Editing a minibinder against an Actinomadura flavin reductase family protein

The starting binder covered a surface of short helices and an adjoining loop on a flavin reductase family protein from Actinomadura, where acidic side chains bordered a nonpolar patch. The binder had 63 residues, with two helices joined by a long loop.

Target sequence: MTSVDNAAGPTQSAFRRVMGAFPTGVTVLAAMAGRSPRGMTANAVLSLSLDPMLVLAAVKRGGRFASTMAGVREFSVNVLAEQQREIADWFASPVRYEAPDEFAAVAWRRSRRTDAPLLEGAAAHLDCRVVELTPGGDHVVLVGEVLDCAADHDRSPLVWFGGGYCGLDRAAGVRGDGGPRA

Starting binder sequence: SESEEERRRKARILFKSYIILRKIVREASGDDSSDDEDGGLSEEQQEILRPLFRAAVKIVYNN

Predicted structure:
Amino acid sequence: MTSVDNAAGPTQSAFRRVMGAFPTGVTVLAAMAGRSPRGMTANAVLSLSLDPMLVLAAVKRGGRFASTMAGVREFSVNVLAEQQREIADWFASPVRYEAPDEFAAVAWRRSRRTDAPLLEGAAAHLDCRVVELTPGGDHVVLVGEVLDCAADHDRSPLVWFGGGYCGLDRAAGVRGDGGPRA
Amino acid sequence: SESEEERRRKARILFKSYIILRKIVREASGDDSSDDEDGGLSEEQQEILRPLFRAAVKIVYNN
Repeated sequence: MTSVDNAAGPTQSAFRRVMGAFPTGVTVLAAMAGRSPRGMTANAVLSLSLDPMLVLAAVKRGGRFASTMAGVREFSVNVLAEQQREIADWFASPVRYEAPDEFAAVAWRRSRRTDAPLLEGAAAHLDCRVVELTPGGDHVVLVGEVLDCAADHDRSPLVWFGGGYCGLDRAAGVRGDGGPRA
Repeated sequence: SESEEERRRKARILFKSYIILRKIVREASGDDSSDDEDGGLSEEQQEILRPLFRAAVKIVYNN
């Protein structure tokens, strides 16, 4: 019997569901637009190259952050800690445009190496120079050269998995049963 | 010009306001459909939240 669901190929929702099986960290990309700090939550970030040291991020088109990146030379990648879920929500929400500036509700400082904003409490920071902006469908591919980086190894990362935020349990899953390793 | 202490105080107040208002908006909508929006709120919920948060900003900055 032929199904009434004769649609060919995957849907966008099926694609998102499949990609939800691939866990990522969560970042805030940040840059100074003149004197105005701007940021956007991004989980599509990866290490692209070691020589030269490059990172790659996918930035949704049509928003303020994508427009900002066309005109700036430097940006930061703020790797969020597991306690910074609400910061991830903030920089994913247009509510932040209602504040005097996008960082008015968060603790931050300027990088000593660049002018880019660094979020306090993050698990890691990268200071980057813009190398390339390339179209990628409904996103722009941002490539940055790493000028400096640092991590706070005492902080566990915020994780995006299955369409939700979670933390990392680095001890419990080693043998699949959560018990001590034999 | 403004002291770092005063800036941080305002930031804490605004962030707490955001967290509280976001929770109220999500609970009022009956939630179970936080689906295709990064950050967990639908576009409709975001549109409800924006004027509420704008009011909180005015209170903190005397606007």

All structures and outcomes here were computed predictions, and none was measured in a laboratory.

Trial 1 made the edits R7L and A11N in the binder's first helix. Arg7 had grazed target Phe103, Val106 and Trp108, while Ala11 rested on target Ala105. The pair was predicted to destabilize the complex greatly. Leu7 found no steady partner, and Asn11 touched target Ala104 and Ala105, which binder Leu14 lost. The larger asparagine may have crowded a close fit.

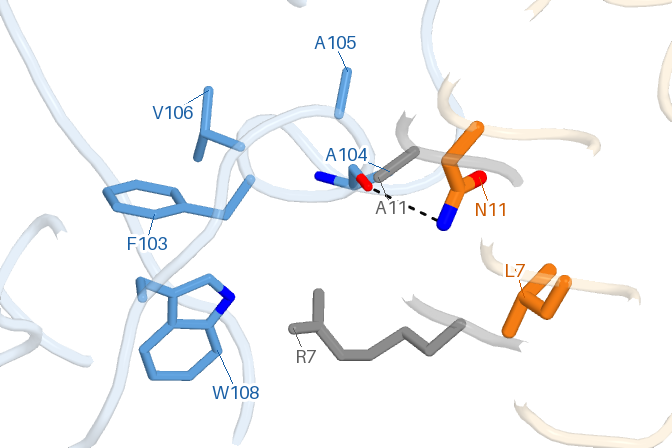
A11N and R7L near target Ala104 and Ala105, with old side chains gray, new ones orange and target residues blue. The close-ups each come from a single predicted structure, whose polar contacts are dashed; the description keeps to bonds found in a majority of the models.

Trial 2 combined L14V and F15N. Leu14 had lain against target Ala104 and Ala105, and Phe15 against target Glu86, Ile87, Ala105 and Val106. A large destabilization was predicted. Val14 made no lasting contact and Asn15 kept only Ala105, suggesting that the shorter side chains left nonpolar surface uncovered.

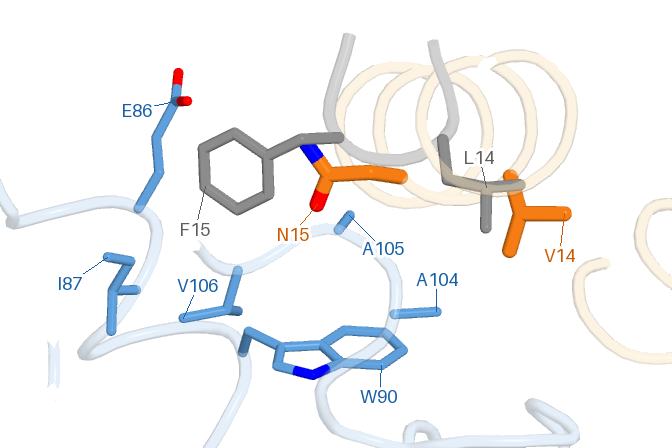
F15N and L14V beside target Glu86, Ile87, Ala104 and Ala105.

Trial 3 paired F15R, at that same patch, with R50K in the second helix. Arg50 had touched target Pro94 and Val95 and formed a salt bridge with Glu98. These edits were predicted to destabilize the complex severely. Arg15 hydrogen-bonded to the backbone of target Ala105 but lost its other partners, and Lys50 lacked the salt bridge. One hydrogen bond probably could not replace the ring's broad packing.

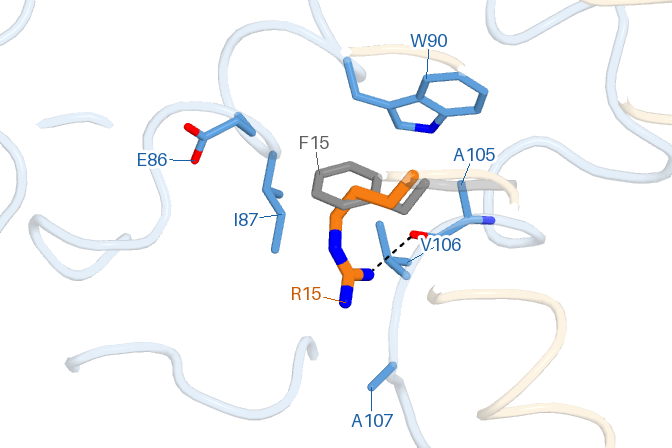
F15R among target Glu86, Ile87, Trp90 and Ala105.

Trial 4 introduced R7N and D36E. Arg7 had only brushed the target, and Asp36, in the binder's loop, had no steady partner. The prediction was a less stable complex. Asn7 held no contact, Glu36 barely reached target Gly163, and binder Arg8 lost its salt bridge to target Glu120. Neither polar replacement seemed to offer much in return.

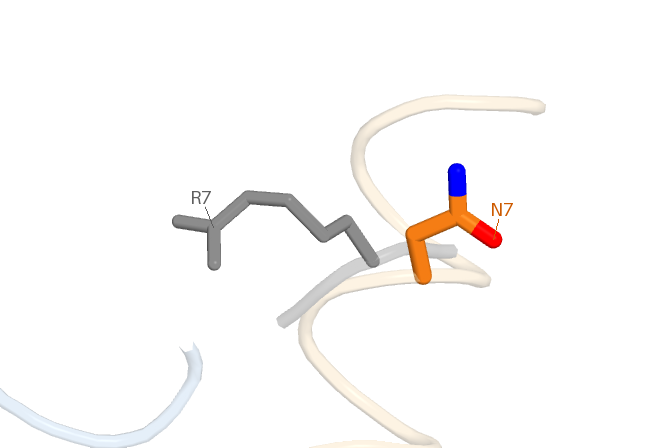
R7N, with the old binder laid onto the new pose and no target residue close enough to draw.

Trial 5 brought together R7K, F15I, Y18H and G39A. Arg7 and Phe15 had their original contacts, and Gly39 had skimmed the target. Tyr18 had packed against target Asp89, Trp90 and Val95, hydrogen-bonding to the Asp89 backbone. The set was predicted to be strongly destabilizing. The binder shifted, with Ile15 touching just target Trp90 and Ala105, and His18 bonding to target Ser93 but leaving Trp90. Shrinking two aromatic side chains may have loosened the interface.

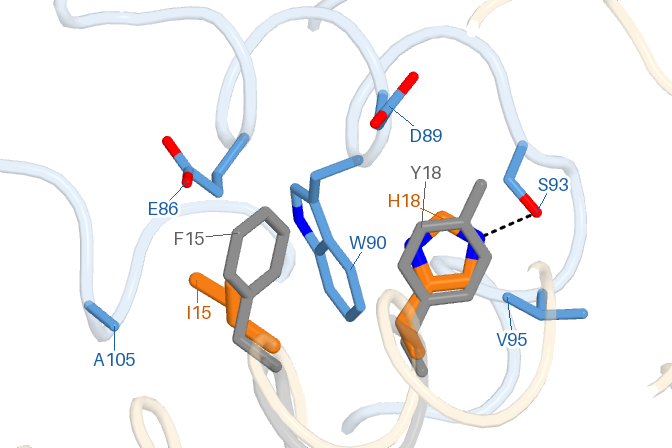
Y18H and F15I near target Asp89, Trp90 and Ser93, with the old binder laid onto the new pose.

Trial 6 tried Y18W and V57H, replacing the same tyrosine and a valine that sat on target Pro100. Predicted stability fell. Trp18 kept the tyrosine's packing partners without its hydrogen bond, while His57 only grazed target Glu98 and Pro100. Binder Leu14 also lost its contacts, so the added bulk may have disturbed how the helices lay.

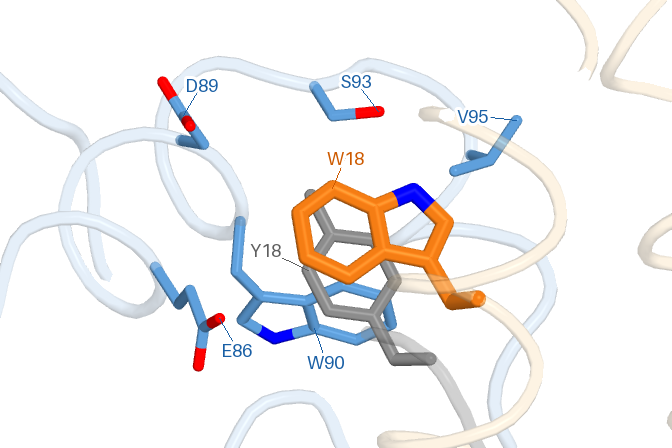
Y18W against target Asp89, Trp90 and Val95.

Trial 7 made R7F and D36L, at the lightly engaged Arg7 and the unpartnered Asp36. Together they were predicted to stabilize the complex, and both entered the running best. In a shifted pose, Phe7 packed against target Pro100, Asp101 and Ala104. Leu36 settled onto a second patch, mostly on strands, formed by target Val26, Thr41, Asn43, Trp160 and Tyr165. Burying more nonpolar surface likely helped, though neither edit was tested alone.

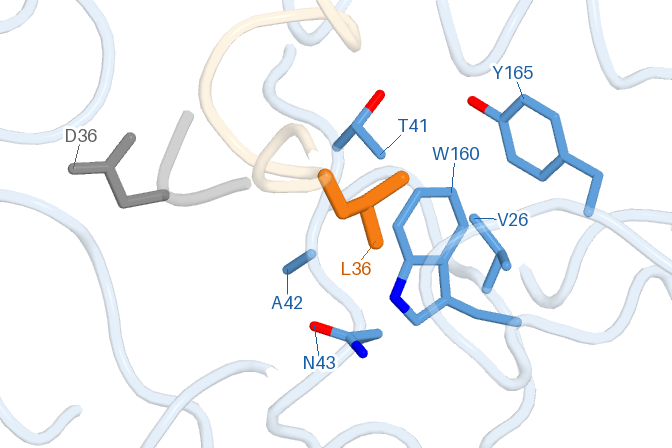
D36L among target Val26, Thr41, Trp160 and Tyr165, with the old binder laid onto the new pose.

Trial 8 applied R8Q, F15K, R22G and E37D to this new running best. Arg8 had brushed target Ala104, and Phe15 had covered target Glu86, Trp90 and Ala105. Arg22 had formed a salt bridge with target Asp89, while Glu37 touched target Lys60 and hydrogen-bonded to His139. The edits were predicted to destabilize the complex greatly. No reliable pose emerged, so contacts could not explain the result.

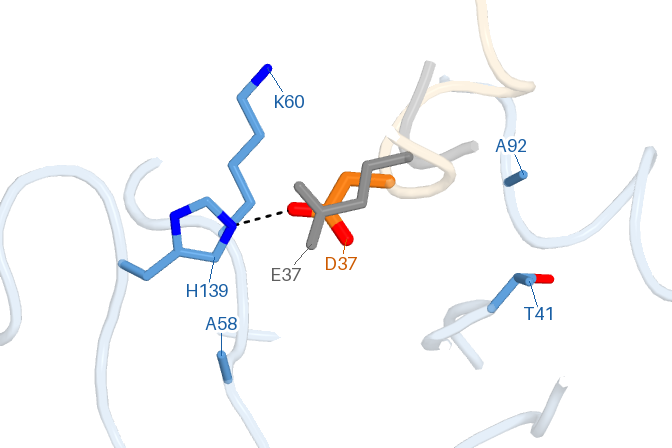
E37D near target Lys60 and His139.

Trial 9 combined R12K, F15R, I19V and L36F. Arg12 had touched target Ala105 and Ile19 target Glu86, while Phe15 and Leu36 occupied their separate patches. Predicted stability dropped sharply. Lys12 barely reached Ala105, Val19 kept Glu86, and Phe36 exchanged target Tyr165 for Ala42. Arg15 again held only Ala105, making the loss of Phe15 a plausible cause.

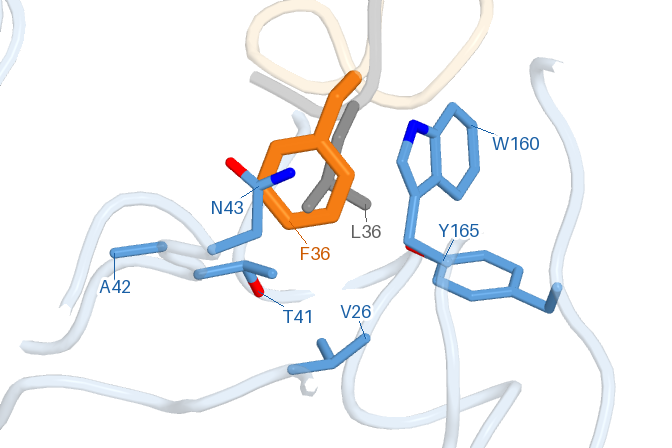
L36F beside target Val26, Ala42, Trp160 and Tyr165.

Trial 10 made R12K, Y18F, S34D and R54K. Arg12 had rested on target Ala105, Tyr18 had bonded to target Asp89, Ser34 had grazed target Trp160 and Gly163, and Arg54 had paired with target Glu98. This set was predicted to stabilize the complex, and all four edits were carried forward. Phe18 preserved the ring's packing without the hydrogen bond, Lys12 made only faint contact, and Lys54 touched Glu98 without a salt bridge. Asp34 gained a salt bridge to target Arg16, which may have contributed to the gain.

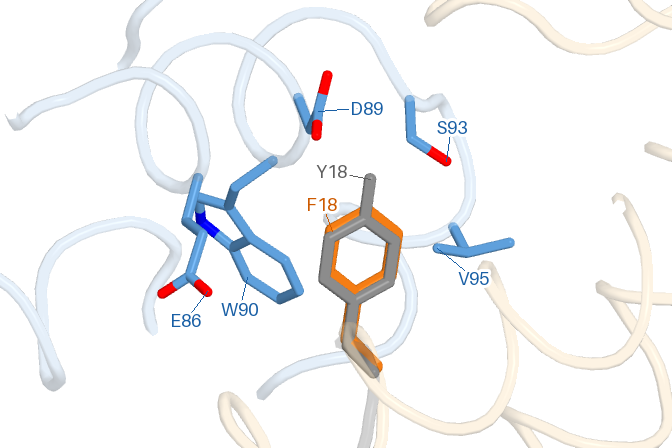
Y18F against target Asp89, Trp90, Ser93 and Val95.

Trial 11 introduced K12M, I19H, D34Y and L49Y. The old residues had met target Ala105 (faintly), Glu86, Arg16 and Val95, respectively. The modelled complex was far less stable. Met12, His19 and Tyr49 kept those partners, but Tyr34 lay on target Trp160, and binder Leu36 lost target Val26. The bulky tyrosine may have unsettled the loop, even though binder Asp35 took over the salt bridge to Arg16.

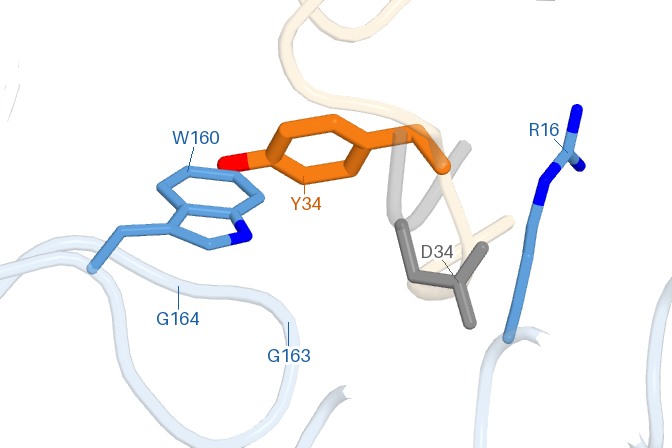
D34Y near target Arg16 and Trp160.

Trial 12 tried L14I, E37K, R50P and F53Y. Leu14 had touched target Ala99, Glu37 target Lys60 and His139, and Arg50, lightly, target Val95. Phe53 had covered target Trp90, Val95 and Glu98. Strong destabilization was predicted. Ile14 lost contact, Lys37 kept only His139, Pro50 met Val95, and Tyr53 retained the ring's partners. Charge repulsion from target Lys60 and a proline straining the second helix were both possible causes.

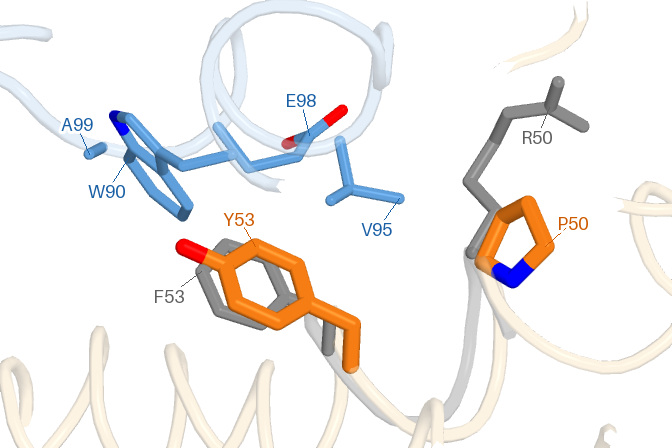
F53Y and R50P beside target Trp90, Val95 and Glu98.

Trial 13 paired F53V, at that same ring, with Y61I, where tyrosine had rested on target Pro100. The pair was predicted to destabilize the complex. Ile61 still reached Pro100, but Val53 held only target Val95, probably being too short to span the patch.

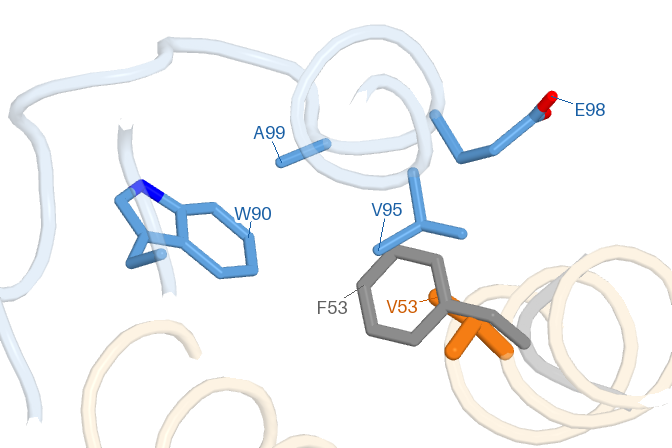
F53V near target Trp90, Val95 and Glu98.

Trial 14 made L21M and K54R. Leu21 had lacked a steady partner, and Lys54 had leaned on target Glu98. Predicted stability was about the same, and the running best stayed. Met21 remained unengaged, while Arg54 restored the salt bridge, perhaps too exposed to water to add much.

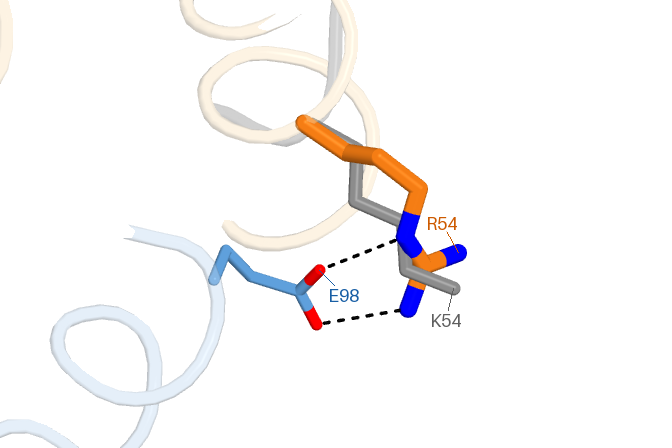
K54R beside target Glu98.

Trial 15 combined I19V and R50K. Ile19 had touched target Glu86, and Arg50 had skimmed target Val95. The edits were predicted to be roughly neutral and were not kept. Val19 retained Glu86 and Lys50 grazed target Val95 and Glu98. This tolerance suggested that these two edits had not driven the losses in trials 3 and 9, which shared F15R.

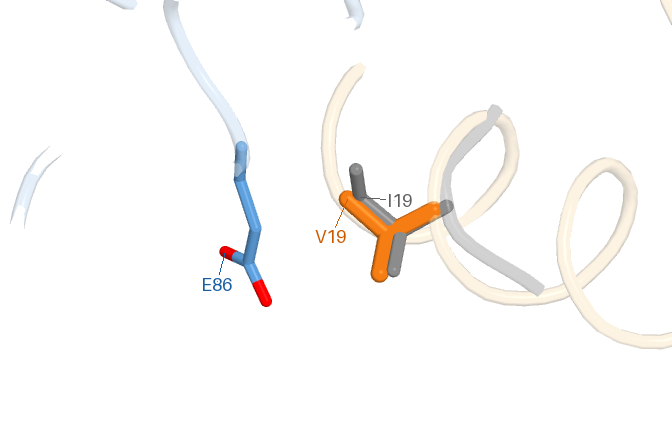
I19V beside target Glu86.

The best design overall came from trial 10 and carried R7F, R12K, Y18F, S34D, D36L and R54K. It was predicted to form a more stable complex than the starting binder, with a confidently modelled interface.

Final binder sequence: SESEEEFRRKAKILFKSFIILRKIVREASGDDSDDLEDGGLSEEQQEILRPLFKAAVKIVYNN

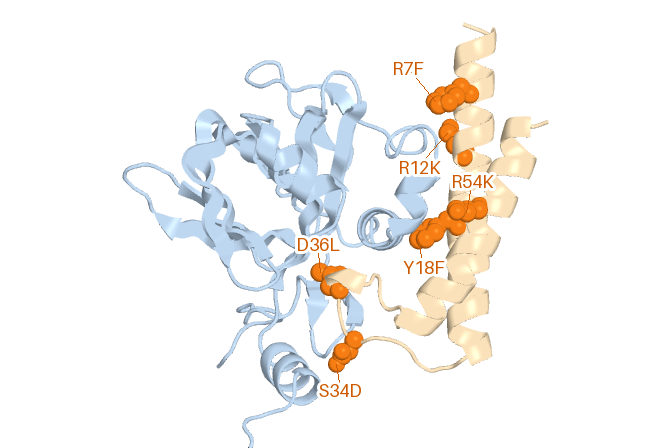
The whole final complex, with the target pale blue, the binder pale orange and side chains that differ from the start as orange spheres.

Against this target, the predictions favored a binder that covered two patches. On the first, binder Phe15, Phe18 and Phe53 gathered around target Trp90, while Phe7 lay on the target loop near Pro100. A small residue at binder position 11, leucine at 14 and Arg22 opposite target Asp89 accompanied them. On the second, the predictions favored leucine at binder position 36 against target Val26, Trp160 and Tyr165, flanked by acidic side chains: Asp34 facing target Arg16, and Glu37 and Asp38 facing target Lys60.

Because edits always came in groups, advice on any single position remained an inference. The predictions disfavored every design that replaced Phe15, along with those that shrank Phe53, put histidine or tryptophan at 18, placed tyrosine at 34, or combined lysine at 37 with proline in the second helix. Conservative swaps at binder positions 19, 21, 50 and 54 made little predicted difference.